Our starting design was a nanobody lying against ribose-5-phosphate isomerase B, held by its framework as well as its CDR loops. All the structures and outcomes here were computed, with each mutation's effect inferred from a modelled interface and never measured.

The target: MLFFANDHAGVKLKNVLLQYCLDNHIEHSDLGVSSDSKVDYPDVADLLCKEISLEKESKGILICGSGIGMSIAANRYGHIRAALCLNPYMSILSRKHNDANVLCLGERLIGNEIAIAIVESFLYTDFEGDRHIQRVAKLSGNI

The starting nanobody: EVQLVESGGGLVQAGGSLRLSCVASGIDISTRVMAWYRQPPGNERDWVATIARLGTLYADSVKGRFTVSRDNAKNTLYLQMNSLEPEDTATYYCWDGRGQIWGQGTLVTVSS

This is the structural model for those sequences.
Amino acid sequence: MLFFANDHAGVKLKNVLLQYCLDNHIEHSDLGVSSDSKVDYPDVADLLCKEISLEKESKGILICGSGIGMSIAANRYGHIRAALCLNPYMSILSRKHNDANVLCLGERLIGNEIAIAIVESFLYTDFEGDRHIQRVAKLSGNI
Amino acid sequence: EVQLVESGGGLVQAGGSLRLSCVASGIDISTRVMAWYRQPPGNERDWVATIARLGTLYADSVKGRFTVSRDNAKNTLYLQMNSLEPEDTATYYCWDGRGQIWGQGTLVTVSS
Repeated sequence: MLFFANDHAGVKLKNVLLQYCLDNHIEHSDLGVSSDSKVDYPDVADLLCKEISLEKESKGILICGSGIGMSIAANRYGHIRAALCLNPYMSILSRKHNDANVLCLGERLIGNEIAIAIVESFLYTDFEGDRHIQRVAKLSGNI
Repeated sequence: EVQLVESGGGLVQAGGSLRLSCVASGIDISTRVMAWYRQPPGNERDWVATIARLGTLYADSVKGRFTVSRDNAKNTLYLQMNSLEPEDTATYYCWDGRGQIWGQGTLVTVSS
């Protein structure tokens, strides 16, 4: 399952990405928000990160103005490896090397077509494993 | 077939309370991300509250006044609305975030 959540600064980009998922038959669940109603980004990140704890193999996409606050908030959770990505290459590496399960995006920082490419790379790039397994495991030990 | 049926709307004076219900069929709401939206007269639908398995999220405009909950045995989603204001006047919809299914809506009118 792919979960989406955003604050009020990420509504337009989320809607673009939801349409991409619909057009490509990608199963997803939208946690909100789908309007300009203000909401605090840590509360949004909390909801998504908790939902991922119940859905084995699930991934999340968190969107705010810059993506930075979402990344900071999500990485407070030991089961979360959140990656702020500005381009598709960062997205590929976050998957290959870091086993990222949450993608953070900034609506003010990236255009729609680049965001679609980032998400596509995130969804279809496998974790390499190998030497990265031990390194990734250390991230959960510091929480 | 998935169906969501809202009820409990009506006319209420400012400062009053209402509880809305959304009865679901064709899905198990206990495993779903569910939400309440509202559509004020002449405006687009606006998000109100979300309930997931481990938490809830509220729009700032309703935080502290509205509470979303569910009764899994009745497969029913609730919205408890307290301290209602004229700005809360809208048609309220429940929504399944996975199936993208809307109910028919229930009208809430808050008089001053």

Residues are numbered sequentially along each chain, without an antibody numbering scheme. The binder's CDR2 lay along the target helix carrying Leu47 and Glu51, and its CDR3 ran beside the target strand from His28 to Asp30. Between them, binder Val33 and Thr50 touched target Leu31, while framework residues Tyr37, Asp46 and Trp47 held the loop that follows it. This was our initial working design, the one to be mutated and compared against.

The first design combined Leu54Pro, Gly97Glu and Arg98Leu. Binder Leu54 had rested on the target's Lys50 and Leu54, Gly97 had grazed the strand, and Arg98 had touched target Met1 and formed a salt bridge with Glu27. Predicted affinity turned out far lower, and the model found no convincing pose. A glutamate may have been crowded against the strand and repelled by target Asp30, though the other mutations could also have contributed.

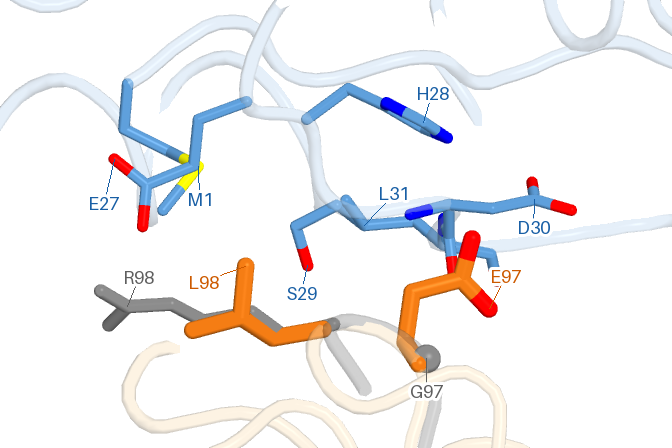
Gly97Glu and Arg98Leu overlaid on the earlier pose near target Glu27 to Leu31, with old side chains gray, new ones orange and target residues blue. Here and below, any dashes link polar atoms that lie close in one sampled model; some don't hold up in repeat predictions, and the text doesn't count them.

Next came Arg53Pro with Leu57Trp, both in CDR2. Arg53 had held target Glu51 by a salt bridge and a backbone hydrogen bond, and Leu57 had nestled against target Val39, Asp43, Val44 and Leu47. The complex was predicted to bind far less tightly than the working design, with no reliable placement. Proline removes both the charge and the backbone NH, and tryptophan may have been a poor fit where leucine sat.

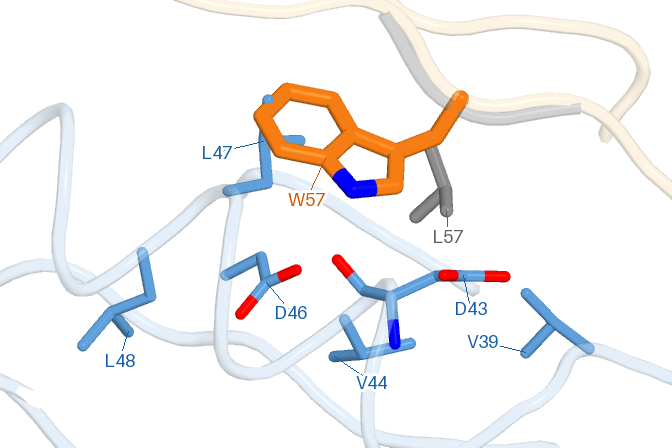
Leu57Trp overlaid on the earlier pose beside target Val39, Asp43, Val44 and Leu47.

Arg53Lys and Leu57Ser changed the same pair, the arginine on target Glu51 and the leucine on the hydrophobic patch. Once they were in the sequence, expected affinity was much lower, and the pose became uncertain. Keeping the positive charge was not enough to save this combination. Lysine may not reproduce arginine's hydrogen bonding, or serine may have left the patch uncovered.

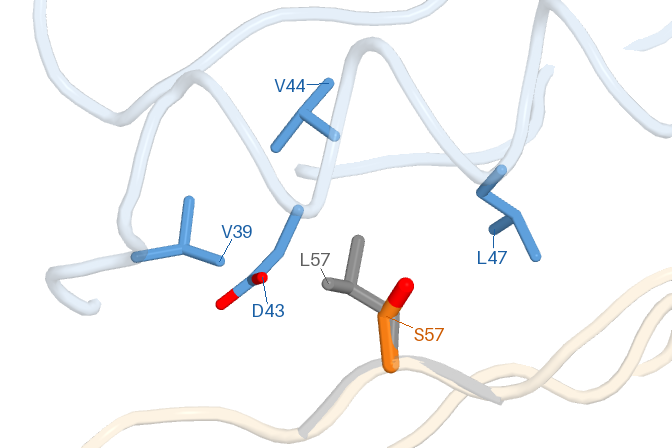
Leu57Ser overlaid on the earlier pose among target Val39, Asp43, Val44 and Leu47.

We then had Val33Ile in CDR1 with Leu54Gly in CDR2. The valine had touched only target Leu31, and the leucine had leaned on the target's Lys50 and Leu54. Together they likely made a tighter binder, which became the working design. Ile33 now also reached target Phe3, Ser29 and Asp30, while the backbone of Gly54 hydrogen bonded to target Glu51. The extra methyl group may have filled spare room, and glycine may have let CDR2 settle against the helix, but their shares could not be separated.

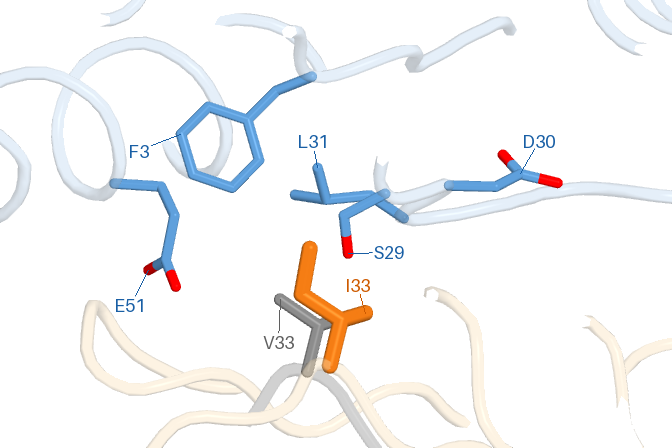
Val33Ile beside target Phe3, Ser29, Asp30 and Leu31.

On that background came Gly54Pro and Ala59Lys. The glycine had supplied the new hydrogen bond, and the alanine had only brushed target Ser37 and Lys38. Modelled affinity came out lower. Pro54 touched target Leu47, Lys50, Glu51 and Leu54, and Lys59 met target Ser37, but the backbone hydrogen bonds from binder positions 53 and 54 to Glu51 both disappeared. Added packing apparently did not make up for them.

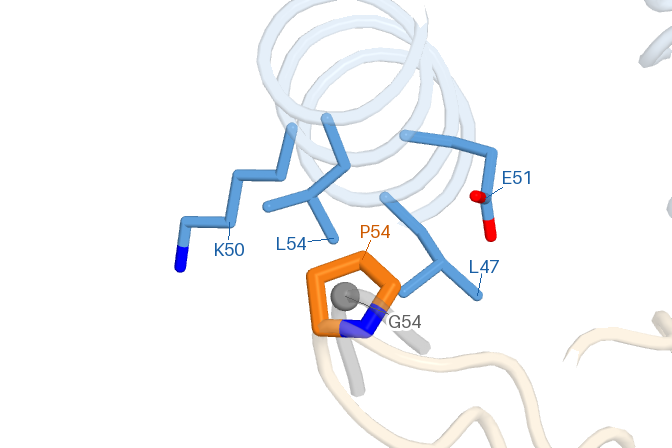
Gly54Pro against target Leu47, Lys50, Glu51 and Leu54.

Another design paired Arg53Ile with Gly97Ser. By now Arg53 formed salt bridges with target Glu51 and Glu55, and Gly97 shared a backbone hydrogen bond with target Asp30. This complex was computed to bind much less tightly than the working design and had no dependable pose. Isoleucine cannot pair with glutamates, and even serine may be too much where backbones approach so closely.

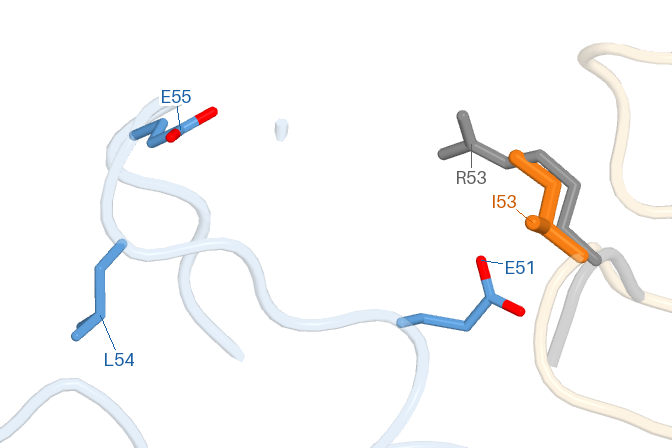
Arg53Ile near target Glu51, Leu54 and Glu55.

Ser30Arg, Thr50Ile and Arg98Ser arrived together. Ser30 had no lasting contact, Thr50 had hydrogen bonded to the backbone of target Leu31, and Arg98 had engaged target Met1 and Glu27. With these in place, predicted affinity was higher, and all were carried forward. Ile50 settled on target Leu47, Ser98 hydrogen bonded to target Ser29, and Arg30 stayed clear of the target. Binder Tyr37 lost a hydrogen bond to target Ser34, and Leu57 slipped off target Val39 and Val44. Hydrophobic packing on the helix and a short polar link to the strand may have outweighed those losses.

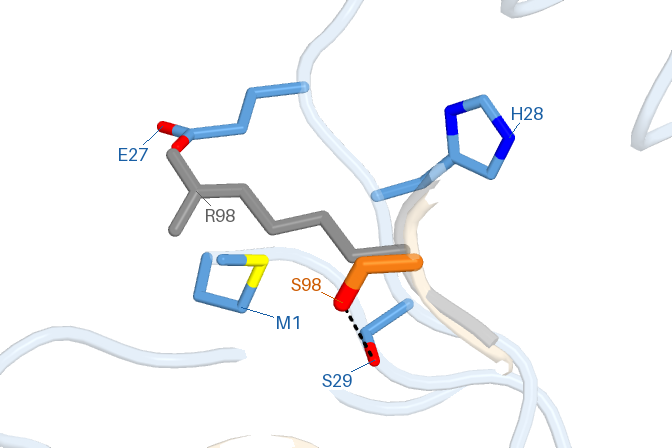
Arg98Ser beside target Met1, Glu27, His28 and Ser29.

Ile50Thr and Ser98Arg then reversed two of those mutations, replacing the residues on target Leu47 and Ser29 while leaving Arg30. This likely made a looser binder than the working design. The old hydrogen bond to target Leu31 returned, as did the Glu27 salt bridge and the broader packing of binder Leu57. So Ile50 and Ser98 were favored as a pair, although we could not say which mattered more.

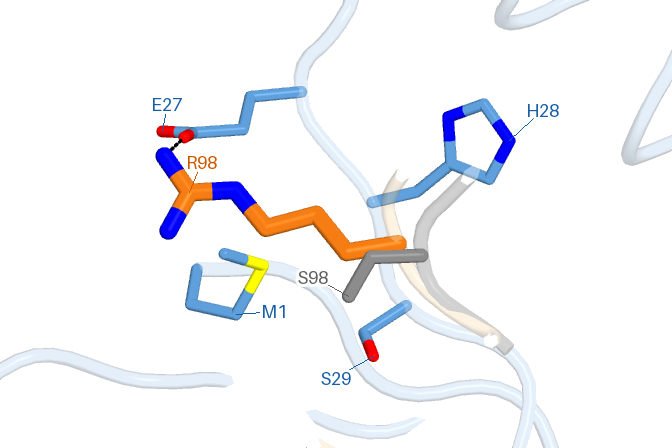
Ser98Arg beside target Met1, Glu27, His28 and Ser29.

Asp28Ala in CDR1 and Gly99Leu in CDR3 replaced residues that had no persistent contact with the target. Computed affinity following these mutations was higher, and this became the working design. Neither new residue made a steady contact either, so the contacts did not explain the gain. Removing a negative charge near an acidic surface, or restraining a flexible loop, might have helped.

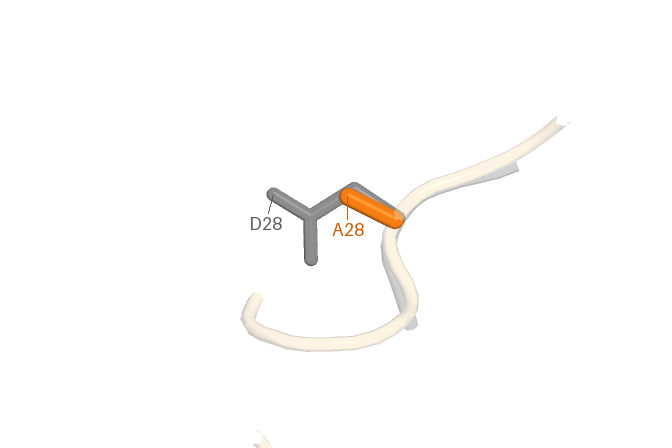
Asp28Ala, with no target residue close enough to be drawn.

From there we tried Ile33Phe and Ser98Ile. Ile33 had fitted against target Phe3, Asp30 and Leu31, and Ser98 had bonded to target Ser29. The variant was predicted to bind far less tightly, and the model could not place it with confidence. An aromatic ring may not suit the space that isoleucine filled, and Ile98 has no hydroxyl to offer the strand.

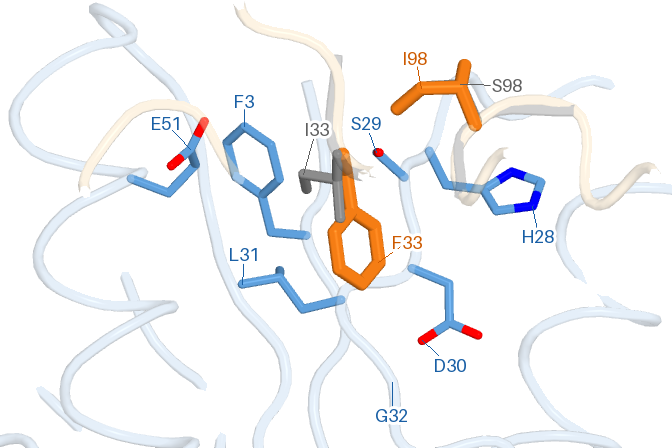
Ile33Phe and Ser98Ile overlaid on the earlier pose near target Phe3 and His28 to Gly32.

Ala52Glu came with Gly97Asp. The alanine had lightly touched target Leu47 and Glu51, and the glycine had bonded, backbone to backbone, with target Asp30. Once both were introduced, expected affinity fell sharply, and no trustworthy pose remained. Each mutation put a larger, acidic residue beside a target carboxylate, so crowding and repulsion were both plausible.

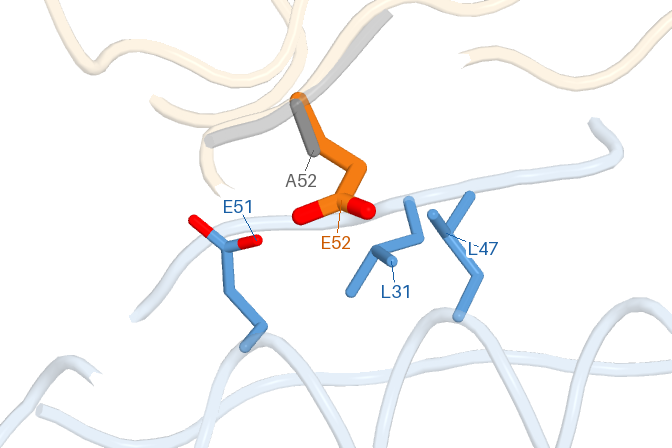
Ala52Glu overlaid on the earlier pose near target Leu31, Leu47 and Glu51.

Then came Ile33Arg and Arg53Val. The isoleucine had sat against target Phe3, Asp30 and Leu31, while the arginine had bonded to target Glu51 and the backbone of target Leu54, and paired with Glu55. These likely made a far looser binder, with no settled pose. A long, charged side chain probably fitted poorly at position 33, and valine could not replace the arginine's polar interactions.

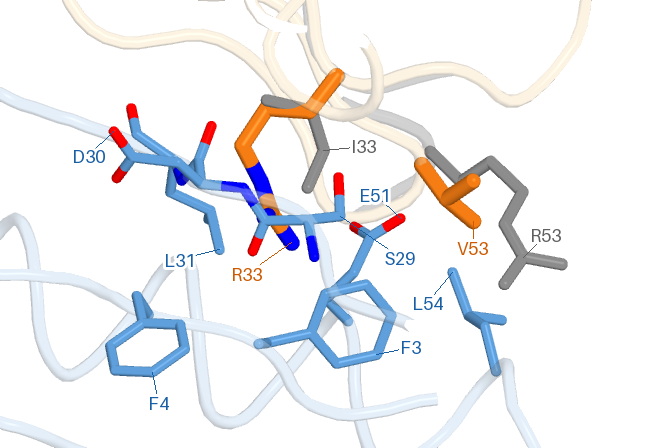
Ile33Arg and Arg53Val overlaid on the earlier pose near target Phe3, Leu31, Glu51 and Leu54.

The next design carried Ile33Leu, Gly54Gln and Gln100Arg. Ile33 had covered target Phe3 and Leu31, Gly54 had bonded to target Glu51, and Gln100 had bonded to target His28. Predicted affinity proved far lower, again without a credible pose. Leucine branches differently from isoleucine, so shape may matter at position 33, but either of the other mutations could have been responsible.

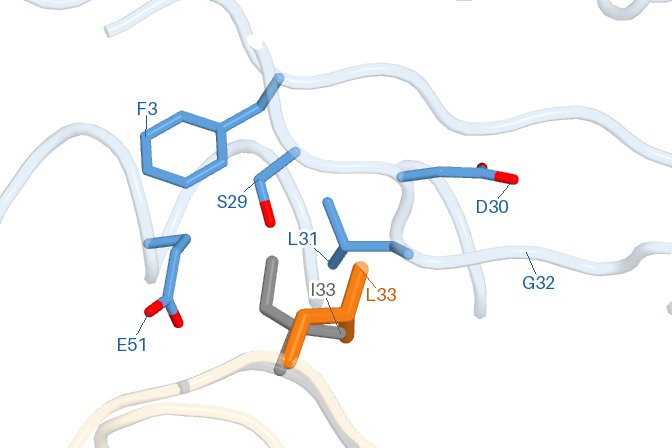
Ile33Leu overlaid on the earlier pose beside target Phe3, Asp30 and Leu31.

Thr31Phe was paired with Leu57Ile. The threonine had just skimmed target Glu51, and the leucine now rested only on target Asp43. The complex was modelled as binding less tightly than the working design. Phe31 still hardly reached Glu51, while Ile57 added target Leu47. Binder Ile50 also gained target Leu31, and Trp47 gained a hydrogen bond to the backbone of target Lys38. These extra contacts left the decline unexplained.

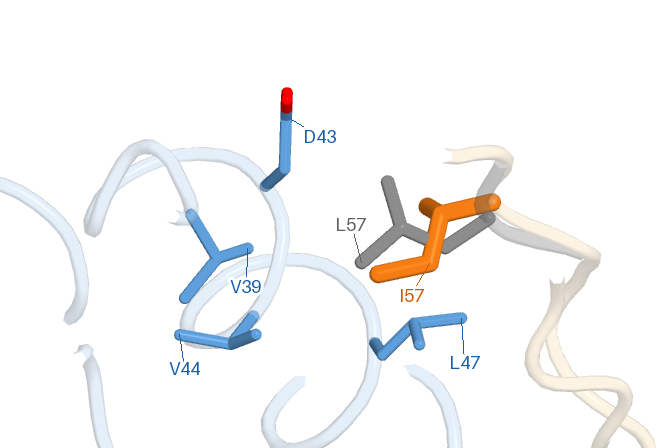
Leu57Ile among target Val39, Asp43, Val44 and Leu47.

Leu57Ile appeared again, this time with Gly54Asn, replacing the leucine on target Asp43 and the glycine on target Glu51. With both in the sequence, computed affinity was lower. Asn54 kept the backbone hydrogen bond and touched target Lys50, and Ile57 again reached Leu47, but binder Arg53 lost its bond to the backbone of target Leu54. A side chain at position 54 may have nudged the arginine, or the shared Ile57 may have hurt both designs.

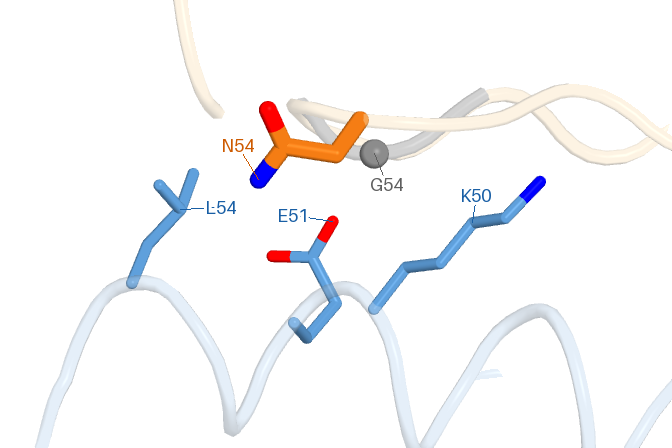
Gly54Asn beside target Lys50, Glu51 and Leu54.

Ala52Tyr, Leu57Tyr and Trp95Met were tried together. Ala52 had sat just off target Leu47 and Glu51, Leu57 on target Asp43, and Trp95 across target Asp30 and Leu31. They likely made a much looser binder, whose pose could not be pinned down. The tyrosines may have crowded the helix, while methionine gave up tryptophan's broad, flat surface.

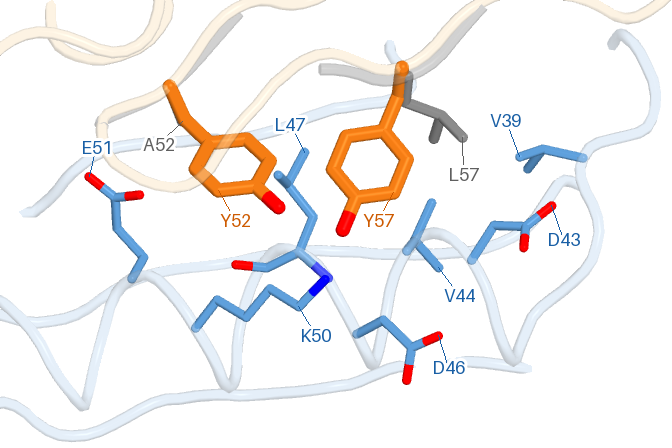
Leu57Tyr and Ala52Tyr overlaid on the earlier pose along target Asp43, Leu47, Lys50 and Glu51.

The best design overall was therefore the one carrying Asp28Ala, Ser30Arg, Val33Ile, Thr50Ile, Leu54Gly, Arg98Ser and Gly99Leu. It was predicted to bind far better than the start, with a confidently modelled interface.

Its sequence: EVQLVESGGGLVQAGGSLRLSCVASGIAIRTRIMAWYRQPPGNERDWVAIIARGGTLYADSVKGRFTVSRDNAKNTLYLQMNSLEPEDTATYYCWDGSLQIWGQGTLVTVSS

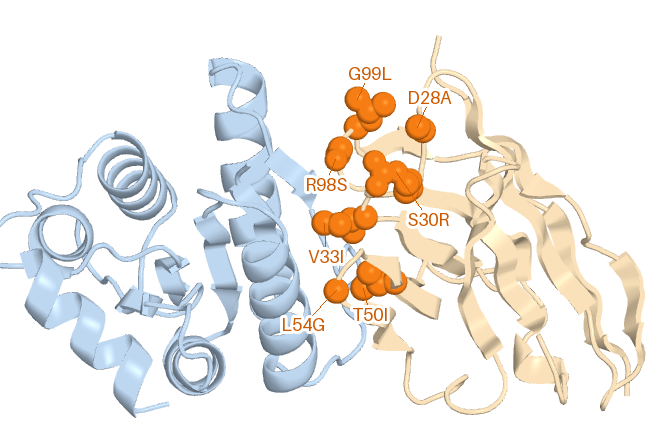
The whole final complex, with the target pale blue, the binder pale orange and side chains that differ from the start as orange spheres.

So what does this target want? Because the mutations came in groups, the preferences at single positions remain inferences. The predictions favor isoleucine at binder position 33, against target Phe3 and Leu31, and at position 50, against target Leu47. Along the helix they favor a small Ala52, Leu57 on target Asp43, and Arg53 with Gly54, whose backbones bond to target Glu51 while the arginine reaches Glu55.

Along the strand, they favor Gly97 for a close backbone approach to target Asp30, Trp95 for packing, and polar Ser98 and Gln100 for hydrogen bonds to target Ser29 and His28. Framework Tyr37, Asp46 and Trp47 held the target loop, though they were never varied. Ala28 and Leu99 were favored together for reasons the contacts did not reveal.

The predictions argue against replacing Arg53, adding a side chain at position 97, putting bulky residues at 33, 52 or 57, and bringing new acids near target Asp30 or Glu51. They also caution against chasing contacts for their own sake, since several designs touched more of the target and were still predicted to bind less tightly.